Mutating a nanobody against RecX

The target was the regulatory protein RecX from Bacteroidota, possibly a single domain of it: MAAASPGKGLPDDPDKIKARIMRYCAYRERAHSEVRQKLYEYGLRSEAVEELMAWLITENFLNEERYAITYAGSKFRQKQWGRIKIQQQLQQKGVSDYCINKALQEIDEDEYLATINRLIEKKMAIKADNIYEKRHKIARFLIGKGFEPEKVWQQIRTVLP

The starting nanobody, numbered sequentially along its chain, was: QVQLVESGGGLVQAGGSLRLSCAASGSGSLIYAMGWYRQAPGKQRELVAVILIGDPPYYADSVEGRSTISSDNAKNTVYLQLSSLKPEDTAVYYCNAQAFDLSDFDRELSYWGQGTQVTVSS

The two are predicted to dock like this:
């Protein structure tokens, strides 16, 4: 059997491991899967990992709903991702559907629609042979960022009647 | 992934009507457009009609005024109503769906049905 190799600079006692993971969580919001992986990288076995995960949650260093809300807001504001793409990414990180739905609800609808409109206007100069091709190309761009097709088309009809 | 099943083709007299159906099933894709194409013998496949979610339908010039594309309440079926049919409408009619892969939004997908024959006799 191959012995597990220790990761970079692994702590050799439980108090140092705990302090290190607490700083990891404090730096920014973390998914449960990220913290779990970091603890395995520290060389902990599954029983110790789950015990420390439970402690981090109880002490509020780790919170799945808080992570999901922060993630969704950040991706919407910084990457201009729509709700469908944000949902897919949170699912890949192992976030529960309950927490995902809460996070998506926190995105303000007026800001959401305004972002769609701004992106449509940004793409107004896209090269197309006719208005139907132009609208289709713009819609593909926004749907590809994860915006709902129905909302995208509702806004396109307003901006490009 | 998505499977498209056409139905409703057949033999019809000139001036008659047909309704084609395309049922979509499956998962893992975000469909944003569905449409119909046709291919007559010895010709290239050509657009007939497309419906984009939330946009008015688009029709090729050759069928404008003689066709209607719609979707039903189940939202998994698209219809093409053809009327005032002419012999030159004889072709295999294919359903198409355009989508994004839900697991990778950079990946676009295009799905085609097996086709349904429409034959218009004089």
């Amino acid at each position: 059997m191959a012995a597990a190799s220790p990761g970079k600079g692994l702590p050799d006692d439980p108090d140092k491991i705990k302090a290190r993971i607490m700083r990891y969580c404090a730096y920014r919001e973390r998914a449960h899967s990220e913290v779990r992986q970091k603890l395995y990288e520290y060389g902990l076995r599954s029983e110790a990992v789950e015990e420390l995960m439970a402690w981090l949650i109880t002490e509020n260093f780790l919170n799945e709903e808080r992570y999901a809300i922060t993630y969704a807001g950040s991706k919407f504001r910084q990457k201009q991702w729509g709700r469908i793409k944000i949902q897919q990414q949170l699912q890949q990180k192992g976030v529960s559907d309950y927490c995902i739905n809460k996070a998506l609800q926190e995105i303000d609808e007026d800001e959401y629609l305004a972002t769609i409109n701004r992106l449509i206007e940004k793409k107004m100069a896209i090269k197309a042979d006719n208005i139907y091709e132009k609208r289709h190309k713009i819609a593909r761009f926004l749907i590809g960022k994860g915006f709902e097709p129905e909302k995208v088309w509702q806004q396109i009809r307003t901006v490009l009647p | 992934q998505v499977q498209l099943v056409e139905s409703g083709g057949g033999l019809v007299q000139a001036g008659g009507s047909l309704r084609l159906s395309c049922a979509a099933s499956g998962s893992g894709s975000l469909i944003y457009a569905m449409g119909w194409y046709r291919q007559a013998p010895g010709k290239q496949r050509e657009l007939v009609a497309v419906i984009l979610i939330g946009d008015p339908p688009y029709y090729a010039d050759s069928v404008e005024g003689r066709s209607t594309i719609s979707s039903d309440n189940a939202k998994n079926t698209v219809y093409l109503q053809l009327s005032s049919l002419k012999p030159e409408d004889t072709a295999v009619y294919y359903c198409n769906a355009q989508a994004f892969d839900l697991s990778d939004f950079d990946r676009e997908l295009s799905y085609w049905g097996q086709g349904t024959q429409v034959t218009v006799s004089s």

All the structures and outcomes here came from computation, and none was measured at the bench.

The first trial changed the nanobody's Gln98 to Thr and Phe105 to Ser, both in CDR3. The modelled interaction got far weaker. Gln98 had made no steady contact, but Phe105 had rested against the target's Ile84, Lys85, Gly144 and Gly146. The variant could not be placed reliably on RecX, so losing that ring is only a likely explanation.

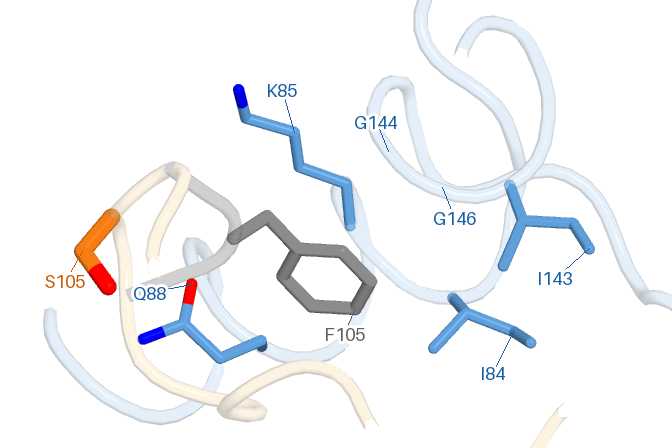
Phe105 to Ser, laid onto the earlier pose near target Ile84, Lys85 and Gly144, with the old side chain gray, the new one orange and target residues blue. These views use one predicted model apiece and draw its polar contacts as dashes; the text counts only contacts that most of the models share.

Returning to the starting design, the second trial combined Ile53 to Val in CDR2 with Phe100 to Leu in CDR3. This pair was predicted to impair binding. Valine kept isoleucine's contacts with the target's Pro149, Glu150 and Trp153. Phe100, however, had covered the target's Arg140, Ile143 and Gly144, and leucine held only Ile143, which makes it the likelier cause.

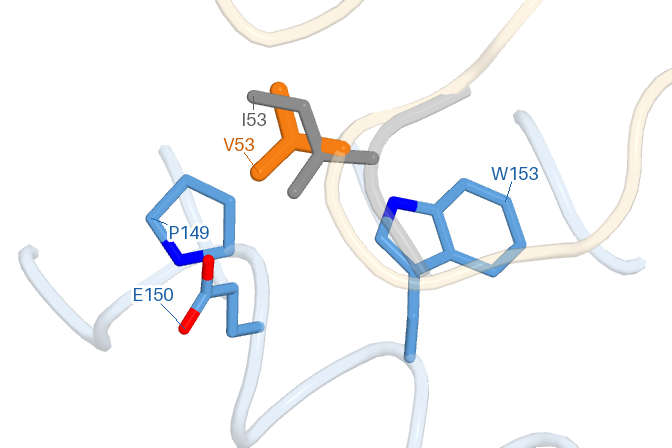
Ile53 to Val, with target Pro149, Glu150 and Trp153.

The third trial paired Val50 to Pro with Ile53 to Val, both in CDR2, and the variant was predicted to bind more tightly. Val50 had lacked a steady partner, whereas proline met the target's Tyr132, as did the nanobody's Ala60. Nearby, Tyr58 gained a hydrogen bond to the target's Arg135. Val53 now leaned on the target's Trp153 instead of Pro149 and Glu150. The loop seems to have resettled, though neither mutation can take sole credit. Both were carried forward.

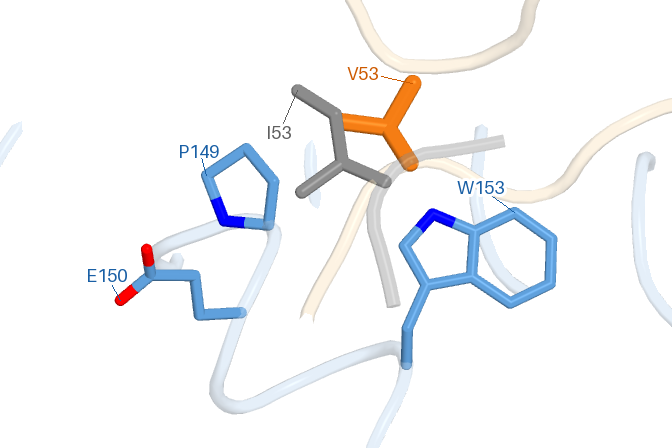
Ile53 to Val, beside target Pro149, Glu150 and Trp153.

Next came Asp55 to Tyr and Tyr58 to Trp, also in CDR2. Predicted binding was about the same as for the best design so far, so neither was kept. Position 55 traded a backbone hydrogen bond to the target's Arg157 for packing against Arg157 and Trp153. Meanwhile, Trp58 only grazed the target's Tyr132 and Arg135, where tyrosine had packed and hydrogen bonded. A gain and a loss may have cancelled.

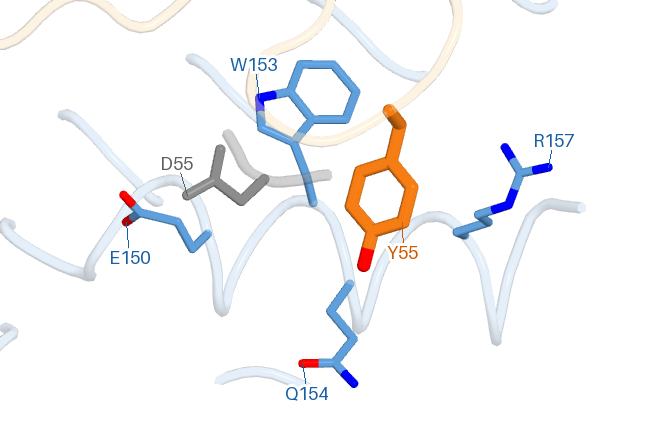
Asp55 to Tyr, with the old binder laid onto the new pose near target Trp153 and Arg157.

The fifth trial changed Leu30 to Phe in CDR1 and Leu102 to Phe in CDR3. The result was predicted to bind much more weakly. Leu30 had touched the target's Ile84, Ile143 and Pro149, but its replacement lost Ile143, while Phe102 merely brushed the target's Gln88. Elsewhere, Phe100 came off the target's Arg140 and Phe105 off Gly144. The added bulk may have disturbed rings that were already well seated.

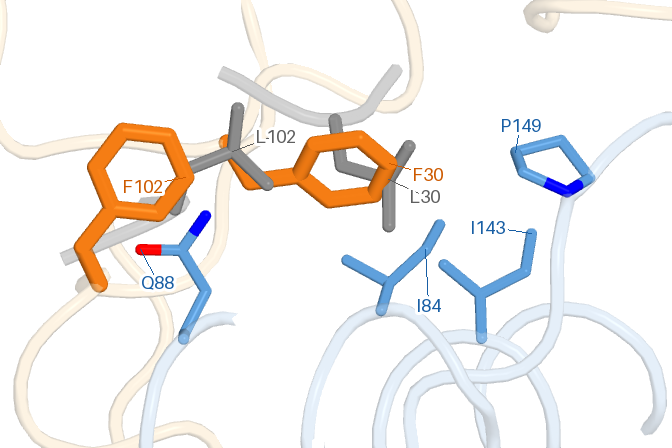
Leu30 to Phe and Leu102 to Phe, with target Ile84, Gln88, Ile143 and Pro149.

The sixth trial made a single mutation, Asp55 to Gly, which was predicted to improve binding. Glycine gave up the backbone hydrogen bond to the target's Arg157 and scarcely reached Trp153, and Tyr58 lost its bond to the target's Arg135. But the nanobody's Leu52 settled against the target's Arg135, His136 and Ala139. Glycine allows backbone angles that other residues resist, so it may have helped its neighbors fit. This became the best design so far.

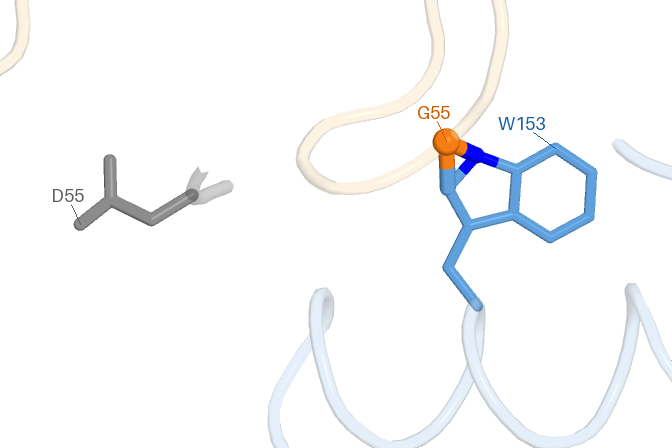
Asp55 to Gly, with the old binder laid onto the new pose beside target Trp153.

With Tyr32 to Asn in CDR1 and Phe105 to Gln in CDR3, the seventh trial made the modelled interaction far weaker. Tyr32 had lain across the target's His136, Arg140 and Ile143, and Phe105 across the patch around Ile84. No trustworthy arrangement emerged for the variant. Small polar amides probably could not replace those broad aromatic faces, although the two effects cannot be separated.

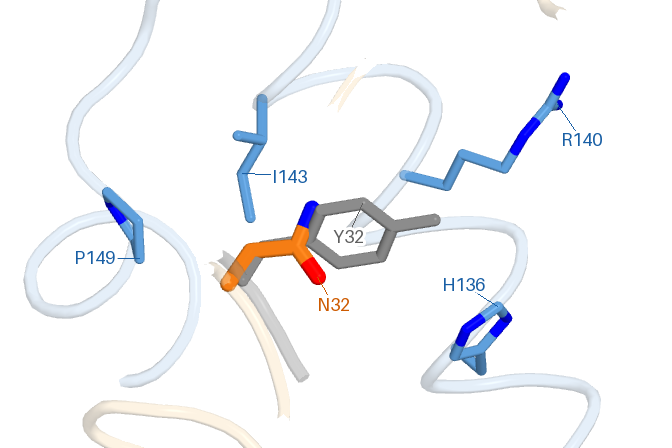
Tyr32 to Asn, laid onto the earlier pose near target His136, Arg140 and Ile143.

The eighth trial took Val53 back to Ile and again changed Leu102 to Phe. Predicted binding weakened. Valine had by now been sitting against the target's Pro149, which isoleucine only skimmed, and Leu52 lost the target's Ala139. Phe102 actually made fuller contact with the target's Ile84 and Gln88 than leucine had. Either that contact was worth little, or a poorer fit in CDR2 outweighed it.

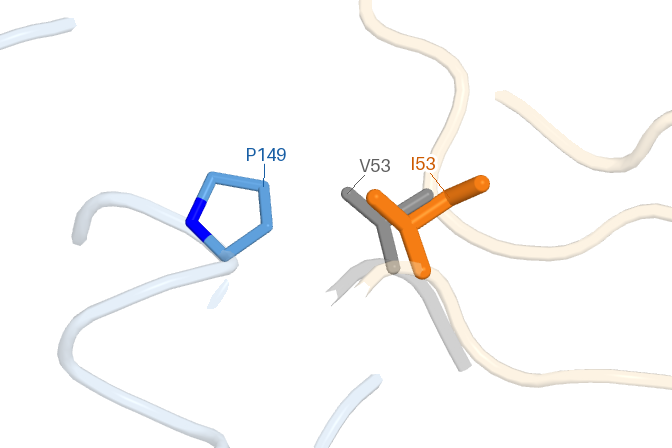
Val53 to Ile, beside target Pro149.

Then Pro56 to Ile was tried alone in CDR2, and the variant was predicted to bind more weakly. Proline had rested on the target's Trp153, whereas isoleucine lay against Arg157, and Leu52 slipped off the target's Arg135 and Ala139. Proline sits well on aromatic rings and restrains the backbone, and either property could have mattered.

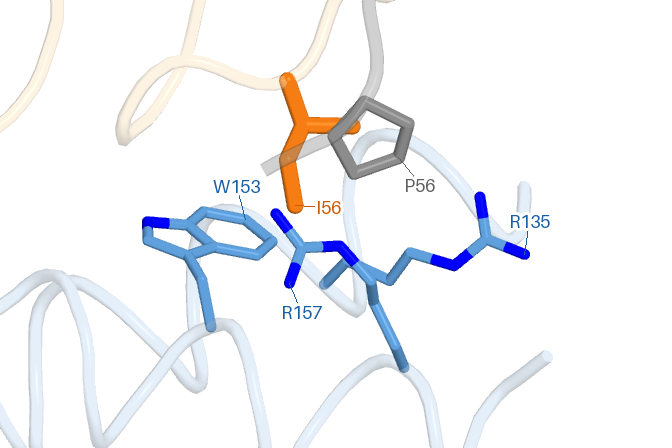
Pro56 to Ile, with target Arg135, Trp153 and Arg157.

The tenth trial combined Gly54 to Glu in CDR2 with Phe105 to Tyr. Together they were predicted to impair binding severely. Tyrosine kept phenylalanine's contacts, and the nanobody's Asp106 even gained a salt bridge to the target's Lys85. But where glycine had only grazed the target, Glu54 pressed on Trp153 and put a negative charge near the target's Glu150, while Val53 lost the target's Pro149. Repulsion is a plausible cause, though a cost from tyrosine's hydroxyl cannot be excluded.

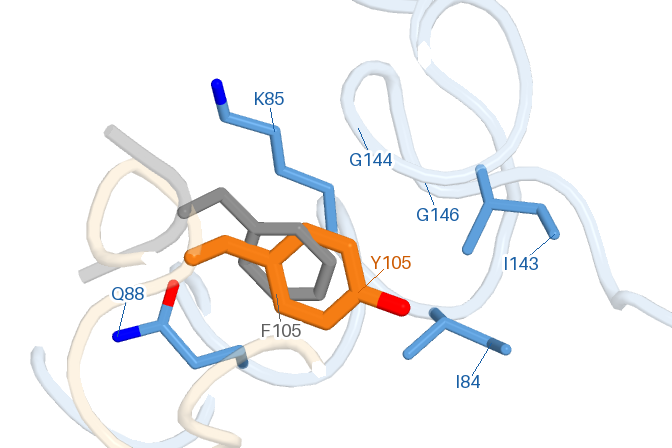
Phe105 to Tyr, with target Ile84, Lys85, Gly144 and Gly146.

In the eleventh trial, Phe100 to Asn was the only mutation, and the modelled interaction weakened sharply. Asparagine lost the target's Arg140 and hardly reached Ile143 and Gly144. Since leucine had also left Arg140 uncovered, this site appears to suit a large, flat ring that can span an arginine side chain and the nonpolar surface beside it.

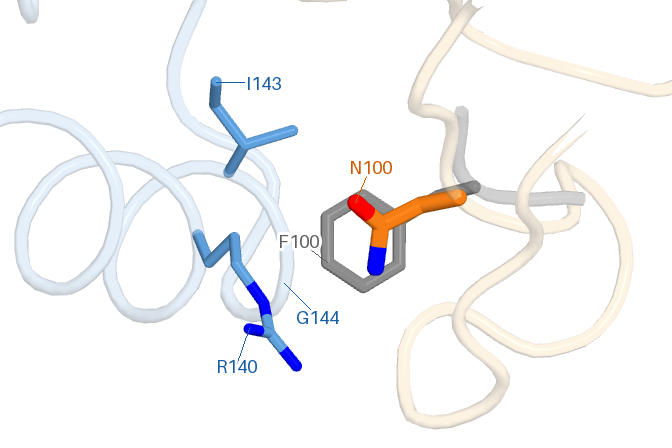
Phe100 to Asn, with target Arg140, Ile143 and Gly144.

The twelfth trial changed Leu52 to Tyr and Gly55 to Glu in CDR2, giving weaker predicted binding. Tyrosine kept the target's His136 and exchanged Arg135 and Ala139 for Trp153, which Glu55 also leaned on. Pro56 lost that tryptophan, and Pro50 lost the target's Tyr132. The larger side chains may have displaced both prolines, at a cost that new hydrogen bonds from Tyr32 and the Val53 backbone did not repay.

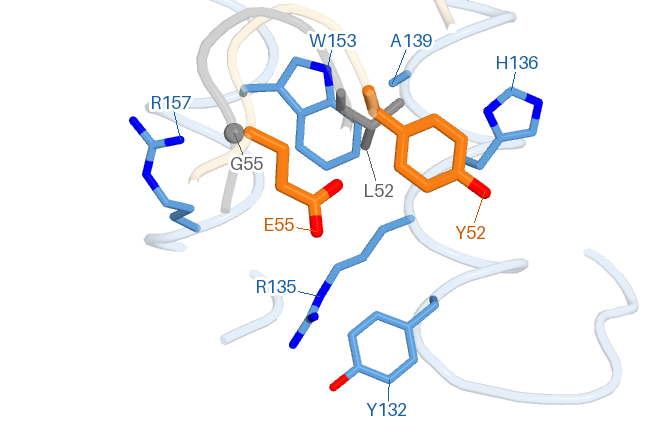
Leu52 to Tyr and Gly55 to Glu, with target Tyr132, His136 and Trp153.

The thirteenth trial changed Leu52 to Glu and Pro57 to Leu, also in CDR2. The modelled interaction got stronger. Like tyrosine, Glu52 left the target's Arg135 and Ala139 and lay against His136 and Trp153, but it also hydrogen bonded to His136, a natural partner for a carboxylate. The Val53 backbone bonded to the target's Trp153, and Leu102 settled onto the target's Gln88. Position 57 had no steady contact before or after, yet removing a proline could have reshaped the loop, so the credit stays with the pair. Both were carried forward.

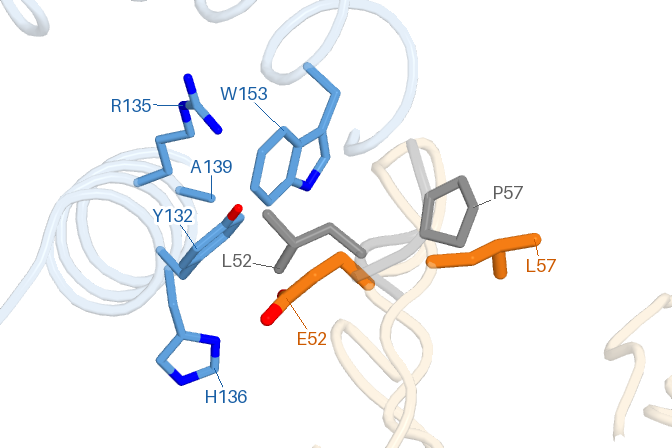
Leu52 to Glu and Pro57 to Leu, with target Arg135, His136, Ala139 and Trp153.

The fourteenth trial, Leu102 to Gly, produced a variant predicted to bind far more weakly. Leucine's packing against the target's Gln88 gave way to a backbone hydrogen bond, and Ser103 and Asp104 gained backbone bonds to the target's Gln89 and Lys85. However, Phe105 lost the target's Gly144. Glycine may have let CDR3 rearrange at the expense of useful packing.

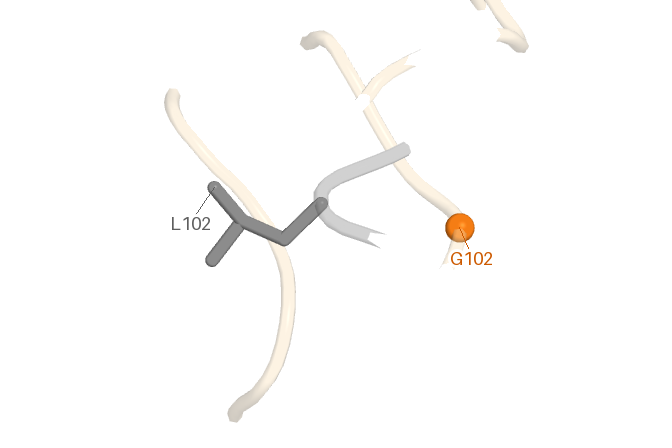
Leu102 to Gly, with the old binder laid onto the new pose and no target residue near enough to draw.

The fifteenth trial changed Phe105 to Asp, and predicted binding fell steeply. Aspartate formed a salt bridge with the target's Lys85 but gave up the ring's packing on Ile84, Lys85 and Gly144. An exposed charge pair competes with water, and it apparently could not replace that nonpolar contact.

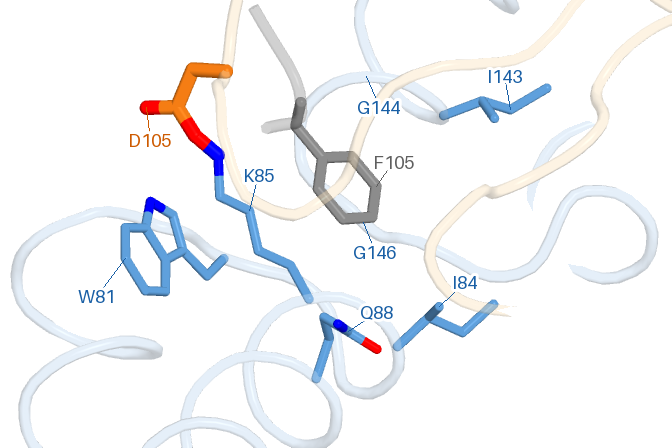
Phe105 to Asp, with target Ile84, Lys85 and Gly144.

The best design overall came from the thirteenth trial. It carried Val50 to Pro, Leu52 to Glu, Ile53 to Val, Asp55 to Gly and Pro57 to Leu, all in CDR2. It had a confidently modelled interface and was predicted to bind far more tightly than the starting nanobody.

Its sequence was: QVQLVESGGGLVQAGGSLRLSCAASGSGSLIYAMGWYRQAPGKQRELVAPIEVGGPLYYADSVEGRSTISSDNAKNTVYLQLSSLKPEDTAVYYCNAQAFDLSDFDRELSYWGQGTQVTVSS

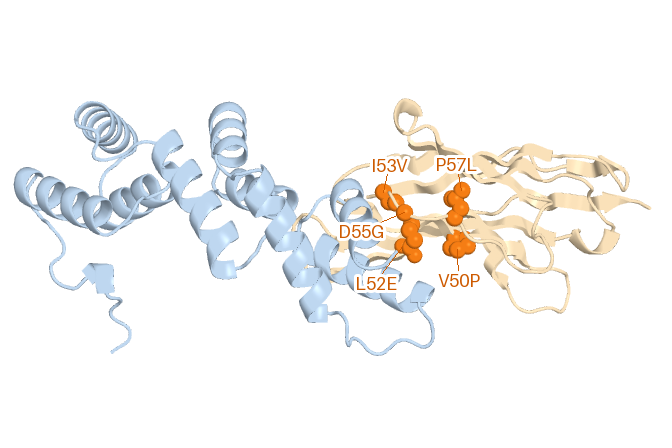
The whole final complex, with the target pale blue, the binder pale orange and the side chains that differ from the start as orange spheres.

So what does RecX want from a binder? The predictions favor aromatic cover for its helices, with the nanobody's Phe100 over the target's Arg140, Ile143 and Gly144, and Phe105 over Ile84, Lys85 and Gly144. Tyr32 shared the Arg140 patch, though it was never changed alone, and Glu108 supplied a salt bridge there. At binder positions 30 and 102, the predictions favor keeping leucine.

Around the target's His136 and Trp153, they favor a compact CDR2, with Gly54, Gly55 and Pro56, and with Val53 and a hydrogen-bonding Glu52 alongside the Pro50 and Leu57 that came with them. Tyr58 covered the target's Tyr132. The predictions argue against small or polar replacements for the CDR3 rings, glycine at 102 and, less certainly, negative charge beside the target's Glu150. Above all, they discourage giving up well-fitted packing for an extra hydrogen bond or salt bridge.